Reading an interface edit by edit: a three-helix minibinder on a DjlA-like domain

The target is the N-terminal domain of a DjlA-type co-chaperone from Cyanophyceae, a class of cyanobacteria. The binder is a 93-residue minibinder.

Target sequence: MNLLDTILGRENQAPEKLTSAEAFAAIALVAVTSDDLLSEQQVRNISSVLSRLKLFSSYSEDFIENLLEKNLNILRHDGFNALFNAAKESLSPELREVAFAVAADLVMTESIVTEEEKNFLTDLYQSLDIPRDSAIKILQVLMVKNQSL
Starting binder: DLREDLKEIRKEFKSDNFVETLERLAKVLKKHADDFSKFDPDTKKYLRKFFRAFQISYNRNFQKAKAAGDPEIDEILELYEKILKLFAKLLSQ

Here is the predicted structure of the unmutated complex.
Amino acid sequence: MNLLDTILGRENQAPEKLTSAEAFAAIALVAVTSDDLLSEQQVRNISSVLSRLKLFSSYSEDFIENLLEKNLNILRHDGFNALFNAAKESLSPELREVAFAVAADLVMTESIVTEEEKNFLTDLYQSLDIPRDSAIKILQVLMVKNQSL
Amino acid sequence: DLREDLKEIRKEFKSDNFVETLERLAKVLKKHADDFSKFDPDTKKYLRKFFRAFQISYNRNFQKAKAAGDPEIDEILELYEKILKLFAKLLSQ
Repeated sequence: MNLLDTILGRENQAPEKLTSAEAFAAIALVAVTSDDLLSEQQVRNISSVLSRLKLFSSYSEDFIENLLEKNLNILRHDGFNALFNAAKESLSPELREVAFAVAADLVMTESIVTEEEKNFLTDLYQSLDIPRDSAIKILQVLMVKNQSL
Repeated sequence: DLREDLKEIRKEFKSDNFVETLERLAKVLKKHADDFSKFDPDTKKYLRKFFRAFQISYNRNFQKAKAAGDPEIDEILELYEKILKLFAKLLSQ
């Protein structure tokens, strides 16, 4: 078995089950990962955003870091598709919308929203099976919140 | 140049002909393979963002093809593996 076969999921193995918190953090992680390694700053940025959510408001920084470490291990050993599919299947439709909102906010906060960022966010909400109308409402609110003046 | 070629392919991520999109991406990456070490950091950053978007789009299209029993599923996998090797070569430099 080579690494590419594992990454592609060619073995017909069931996706690893994640808790909702782990899956939520995984969607945030894949949205901001543009390198093959996460920087300490990217980990801090993700942790900061997650800690402000009601779902994570009572969790320690150590707990959030453990969620991210587990997801990074899946990413490194099993690849992007395995992590993303496990996260998607572990989230209810309602939580997928919340995860998309957080991921989109992270993307918009960390960089100027170029056409590539818009295209990525479109791919993301479609891959999460989020209805177009719901995703557009989320993006419109985030565009107002992150408006550069 | 490479960015312009990738921008055109990026528009095709949602086309009905996913295998053709993969074939064109592999061809574009192979065309520029000898130039990878010459790219400046901003171009490499764009390529990493393109790769992130490609993986999301590939995953969605592969899952659709698998669910539909698409007879081209093995060709999709072969093309994806070829593309991953080309990106790995780029990102290792």

The target's site is mostly helical. Its middle is greasy, with F80, F84, F120 and L124, and beside that sits a strongly acidic stretch with E110, E115, E116, E117 and D123. A31, S34 and D35 lie at another edge, and N81, N85 and Q126 add polar groups.

The starting binder meets this surface mainly with helix 3. There, I56 sits on the target's greasy middle, Q55 rests on F80, R52 reaches the backbone of A31 and packs against F120, and K49 pairs with E117. From helix 1, R10 pairs with the target's E116 and D123.

No measured affinities stand behind any of this: the structures and the binding outcomes are all computed predictions.

Each design below changes the parent sequence, meaning the best design so far. An edit is carried forward only if the design is predicted to beat that parent.

1. Q: Does R10->H, on helix 1, improve binding, or is it a liability? A: Neither; it's predicted to be neutral, so the parent sequence stays. R10 makes salt bridges with the target's E116 and D123, hydrogen-bonds to the backbone of N119 and packs against N119. H10 keeps only the N119 packing. Elsewhere, the binder's R52 gains a salt bridge with the target's E117 and packing on A31, which may offset the loss.

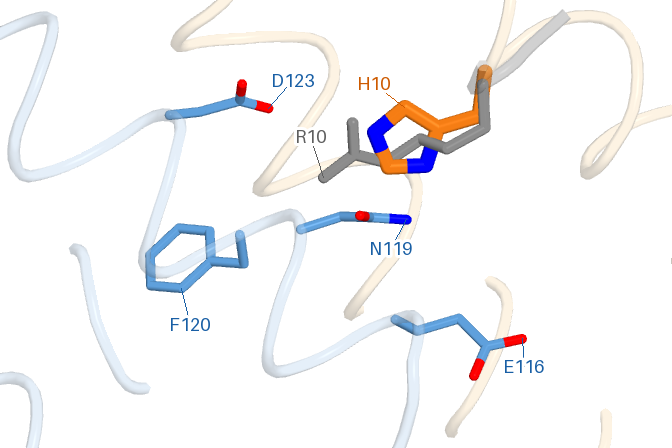
Close-up of R10->H, with the old side chain in gray, the new one in orange and the target's E116, N119, F120 and D123 in blue. The close-ups each come from a single predicted structure, whose polar contacts are dashed; the text counts only contacts that most of the models share.

2. Q: True or false: Q55->L, in the middle of helix 3, strengthens binding to the target. A: False; binding is predicted to get much weaker, and the edit is dropped. Q55 packs against the target's F80. With L55, the model no longer places the binder on the target with any confidence, so there are no new contacts to read. Leucine is similar in size but has no polar group, so greasiness alone seems not to be enough beside F80.

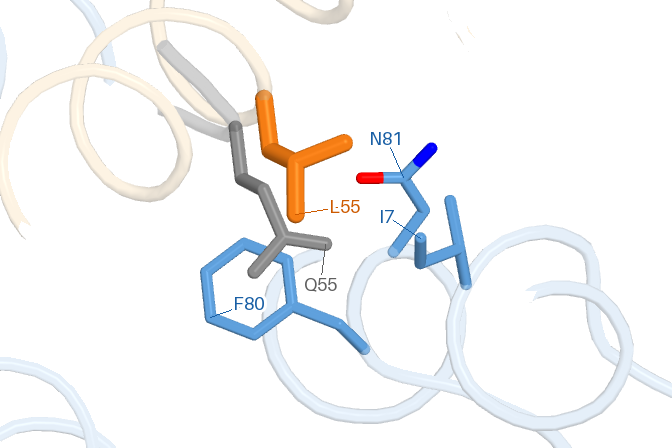
Close-up of Q55->L, with the target's I7, F80 and N81.

3. Q: We are deciding which designs to keep, so should the R52->F variant, changed on helix 3, bind the target worse than the parent sequence? A: Yes, far worse by prediction, and the parent stays. R52 hydrogen-bonds to the backbone of the target's A31 and packs against F120. Phenylalanine could in principle suit a neighbor like F120, but it has no charge and cannot replace the hydrogen bond. The model loses confidence in how this binder docks, which suggests that the polar end of R52 matters.

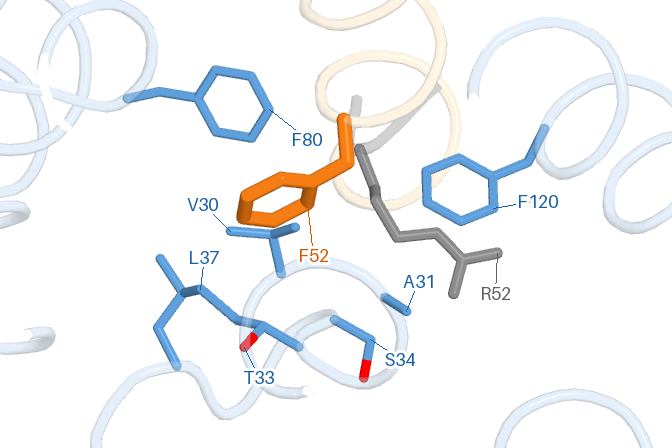
Close-up of R52->F, with the target's V30, A31, T33, S34, L37, F80 and F120.

4. Q: Does the R52->A variant, at that same helix 3 position, still hold onto the target as well as before? A: No, it is predicted to hold on far less well, and it isn't kept. Alanine removes both the charge and most of the side chain, so the hydrogen bond to A31 and the cover over the target's F120 have nothing to come from. Again no reliable docking is predicted. A bulky replacement and a tiny one both fail here, and what they share is the loss of arginine's charged, hydrogen-bonding group.

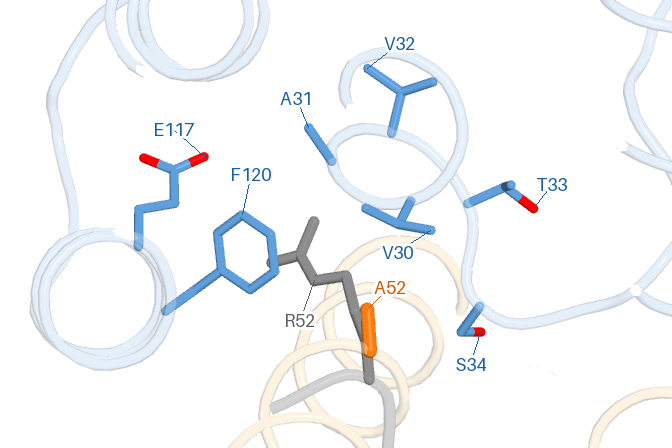
Close-up of R52->A, with the target's V30, A31, V32, T33, S34, E117 and F120.

5. Q: Does the pair R10->K on helix 1 and E81->L on helix 4 improve binding, or is it a liability? A: It's a liability, and a large one by prediction, so neither edit is carried forward. In the parent, R10 pairs with the target's E116 and D123, while E81 forms a salt bridge with R10 inside the binder. Lysine keeps the positive charge, but leucine removes the negative one, so that internal pair cannot form. This may contribute, though the model gives no dependable interface and the two edits cannot be separated.

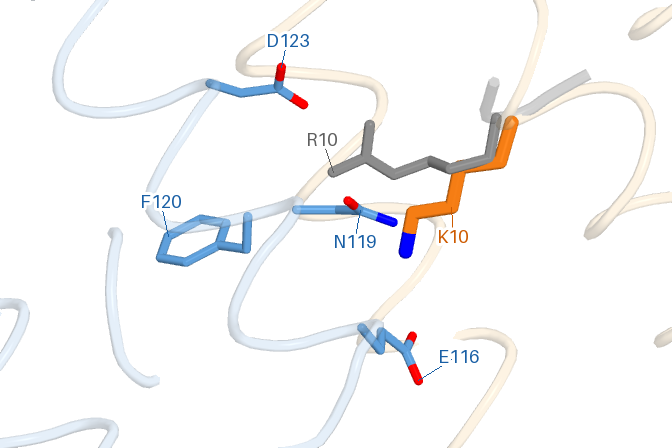
Close-up of R10->K, with the target's E116, N119, F120 and D123.

6. Q: True or false: I56->M, in the middle of helix 3, strengthens binding to the target. A: True, binding is predicted to improve by a large margin, and M56 joins the parent sequence. I56 packs against the target's F80, F84, F120, D123 and L124, and M56 touches the same five. Methionine is also greasy but longer and more flexible, so it may fill this pocket better. Around it, the binder's Y46 gains a hydrogen bond to the target's E116 and R52 a salt bridge with E117, while K14 loses its salt bridge with D123.

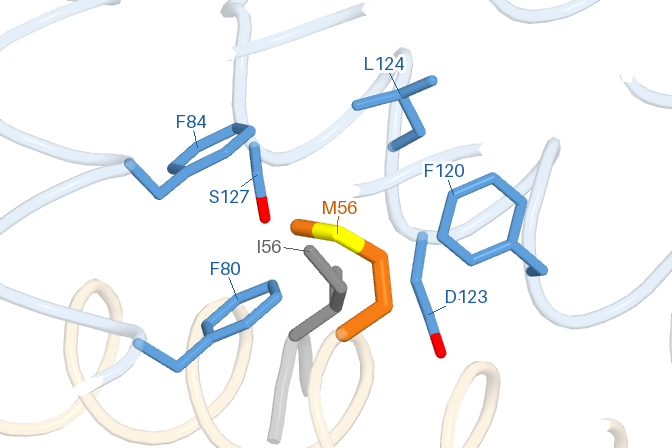
Close-up of I56->M, with the target's F80, F84, F120, D123, L124 and S127.

7. Q: We are deciding which designs to keep, so should the Q55->N variant, on helix 3, bind the target worse than the parent sequence? A: Yes, worse by prediction, so Q55 stays. Both side chains pack against the target's F80. Asparagine has the same amide group on a shorter chain, so the lost length may cost something. The neighborhood shifts too: the binder's R10 gains a salt bridge with the target's D123, while R60 loses its hydrogen bond to Q126.

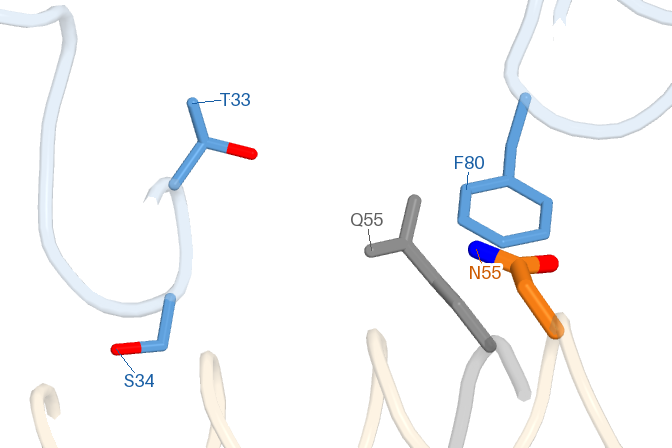
Close-up of Q55->N, with the target's T33, S34 and F80.

8. Q: Does the variant with Y46->F and S57->N, both on helix 3, still hold onto the target as well as before? A: Yes, and even better by prediction, so both edits are carried forward. Y46 packs against the target's E116 and hydrogen-bonds to it; F46 keeps the packing and gives up the hydrogen bond. S57 only grazes the target's D123, whereas N57 packs there and hydrogen-bonds to it. The larger polar side chain at 57 is a plausible source of the gain, but the edits came together and the credit can't be divided.

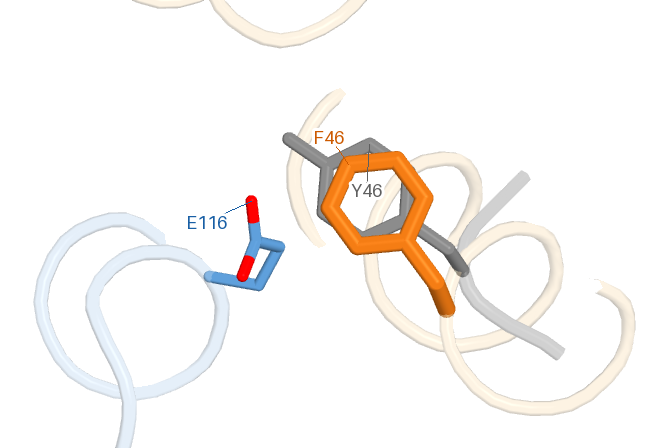
Close-up of Y46->F, with the target's E116.

9. Q: Does K49->M, near the start of helix 3, improve binding, or is it a liability? A: It's a liability, with a large predicted loss, and K49 stays. In the parent, K49 has a salt bridge with the target's E117, a hydrogen bond to S111 and packing on E116 and E117. M49 keeps only the packing. An uncharged side chain among acidic residues probably explains much of the drop. The binder's R52 also loses a salt bridge with the target's E110.

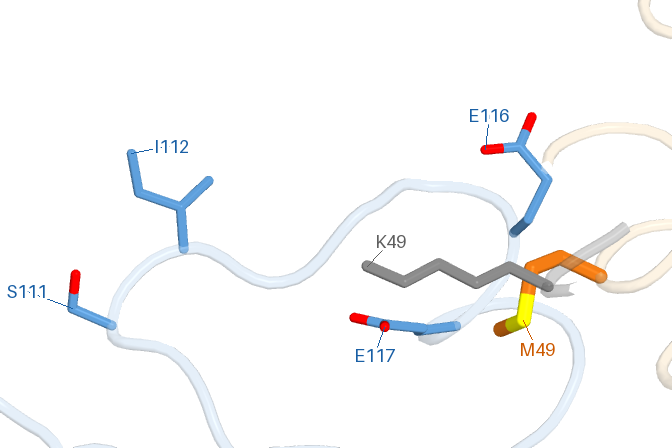
Close-up of K49->M, with the target's S111, I112, E116 and E117.

10. Q: True or false: R60->H with K66->N, both further along helix 3, strengthens binding to the target. A: False; binding is predicted to get weaker, and neither edit is kept. R60 pairs with the target's D123 and also packs and hydrogen-bonds at Q126. H60 keeps the Q126 contacts but loses those with D123. K66 is only marginally near the target's E11, and N66 has no lasting contact. Losing the charge pair at D123 may hurt, but the design can't say how much belongs to each edit.

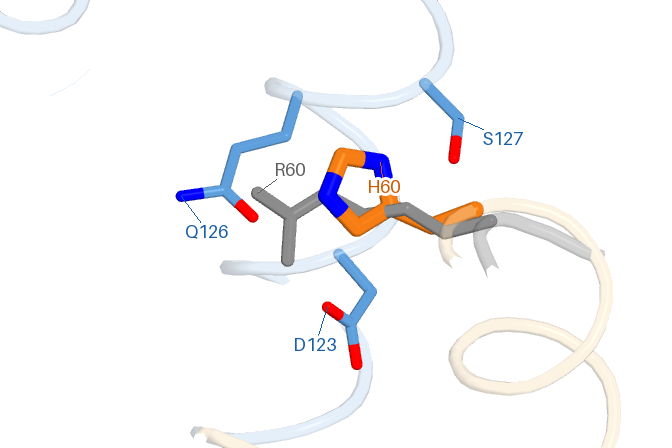
Close-up of R60->H, with the target's D123, Q126 and S127.

11. Q: We are deciding which designs to keep, so should the E81->D variant, on helix 4, bind the target worse than the parent sequence? A: No, it should bind better by prediction, and D81 is carried forward. E81 packs against the target's L3, and so does D81. Aspartate keeps the negative charge on a shorter side chain. The contacts don't explain the gain: the binder's F51 loses its packing on the target's D35, and N59 loses its packing on N81.

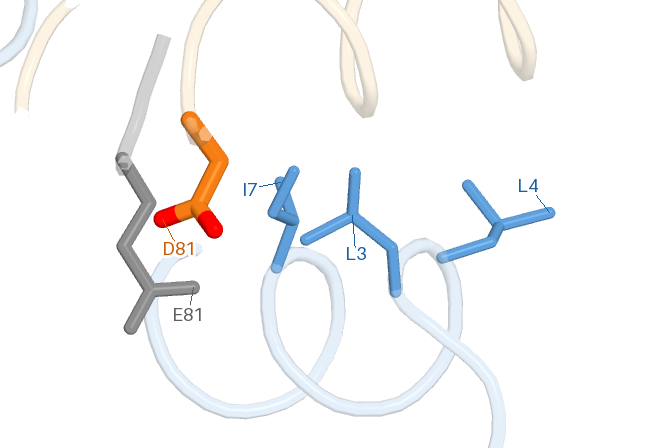
Close-up of E81->D, with the target's L3, L4 and I7.

12. Q: Does the A53->W variant, on helix 3, still hold onto the target as well as before? A: No, it is predicted to hold on far less well, so A53 stays. A53 packs against the target's F120. W53 loses that contact and only skims N119 and D123. Tryptophan is much larger than alanine, so there may be no room for it here. Nearby contacts go as well, including the binder's R10 on the target's E115 and Y58 on N81.

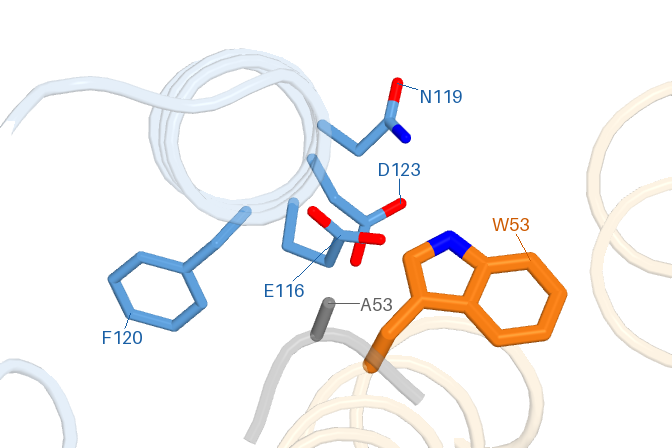
Close-up of A53->W, with the target's E116, N119, F120 and D123.

13. Q: Does Q55->N, now tried in the updated parent sequence, improve binding, or is it a liability? A: It's a liability, this time with a large predicted loss, and Q55 stays again. N55 still packs against the target's F80, so that contact alone doesn't explain the result. Elsewhere, the binder's N57 loses its hydrogen bond to the target's D123, and N59 trades packing on F84 for packing on N81. The shorter side chain may be disturbing its neighbors.

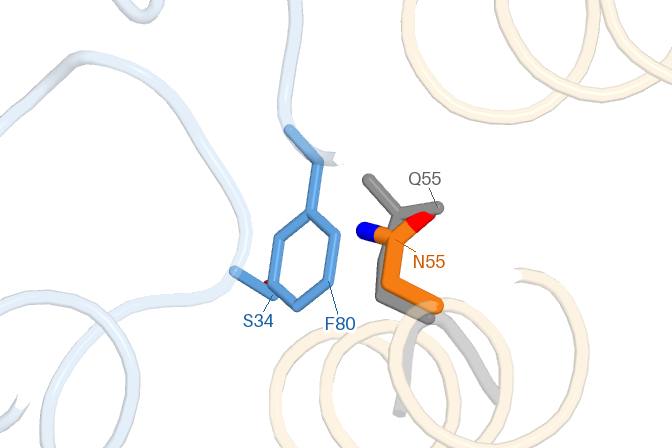
Close-up of Q55->N in the updated parent, with the target's S34 and F80.

14. Q: True or false: F62->S, toward the far end of helix 3, strengthens binding to the target. A: False; binding is predicted to get weaker, and F62 stays. F62 has no lasting contact with the target, while S62 hydrogen-bonds to the target's N81. The binder's Y58 and N59 also gain contacts with N81, so the interface gains contacts and still scores as weaker. Serine is small and polar, so the binder may be losing greasy support of its own, though the contacts can't confirm it.

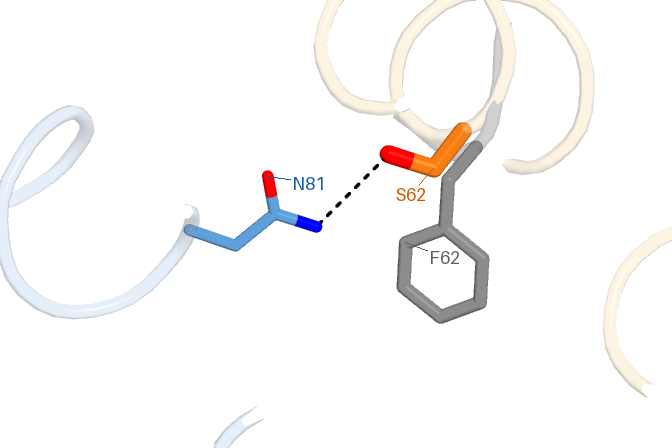
Close-up of F62->S, with the target's N81.

15. Q: We are deciding which designs to keep, so should the K7->R variant, on helix 1, bind the target worse than the parent sequence? A: Yes, worse by prediction, and K7 stays. Neither K7 nor R7 has a lasting contact with the target, and both carry a positive charge. Nothing in the contacts accounts for the drop, so it is best left unexplained.

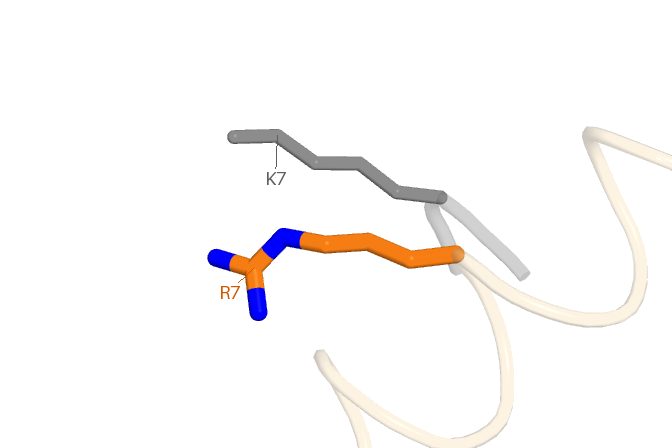
Close-up of K7->R, with no target residue close enough to be drawn.

16. Q: Does the R10->H variant, now in the updated parent sequence, still hold onto the target as well as before? A: No, it is predicted to hold on less well, and R10 stays. Here R10 has a salt bridge with the target's E116 and packs on E115. H10 packs on E116 and N119 and hydrogen-bonds to N119, but the salt bridge is gone. Histidine is a weaker positive charge than arginine, which may matter beside these acids. The same edit looked neutral in the starting binder, so its cost depends on the surroundings.

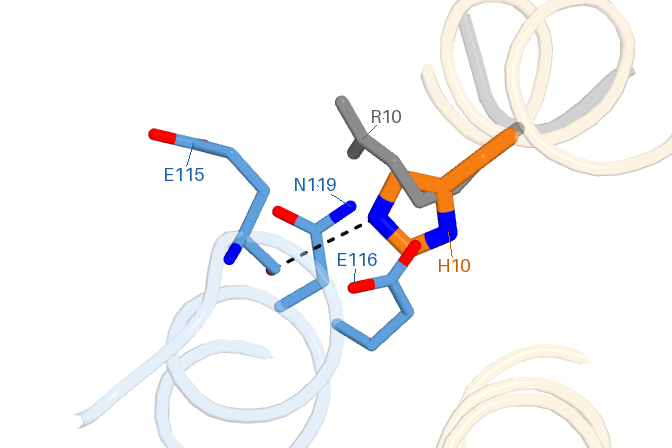
Close-up of R10->H in the updated parent, with the target's E115, E116 and N119.

The best design overall is the parent sequence as it now stands, with Y46->F, I56->M, S57->N and E81->D. It is predicted to bind far better than the starting binder, and the model is confident in its interface.

Final binder: DLREDLKEIRKEFKSDNFVETLERLAKVLKKHADDFSKFDPDTKKFLRKFFRAFQMNYNRNFQKAKAAGDPEIDEILELYDKILKLFAKLLSQ

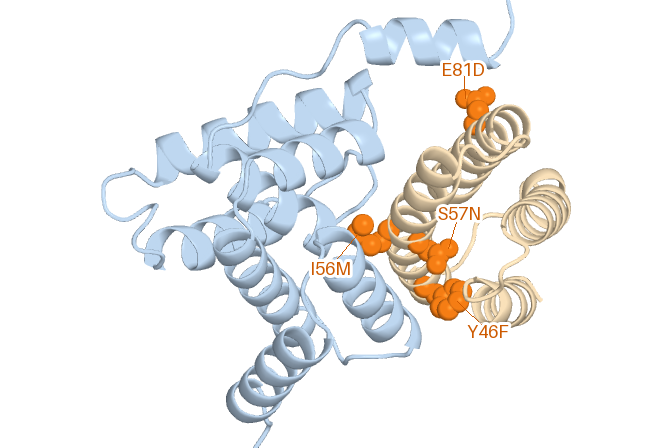
The whole final complex, with the target in pale blue, the binder in pale orange and the side chains that differ from the start as orange spheres.

What this target wants from a binder

The predictions favor a helix 3 that is greasy in the middle and positively charged where it faces the target's acids. At 56, a long, flexible, greasy side chain is favored: methionine beats isoleucine over F80, F84, F120 and L124. At 53, keep the side chain small, since tryptophan loses the contact with F120.

Position 52 wants arginine. In the final design it reaches the backbone of A31, packs on F120 and pairs with E110 and E117, and neither phenylalanine nor alanine can stand in. Position 49 wants lysine's charge beside E117. Position 10 favors arginine near E116, though histidine was neutral in the starting binder and lysine was tried only alongside E81->L. Arginine at 60 also looks useful near D123 and Q126, but its only test came with K66->N.

Position 55 wants glutamine against F80: leucine fails, and asparagine fails in two different parents. Phenylalanine at 46 and asparagine at 57 are favored as a pair, and aspartate is favored over glutamate at 81.

What to avoid is removing positive charge opposite the acidic residues, forcing bulk in beside F120, or assuming that a position without target contacts is free to change. K7 and F62 touch nothing lasting on the target, yet editing either one is predicted to cost binding.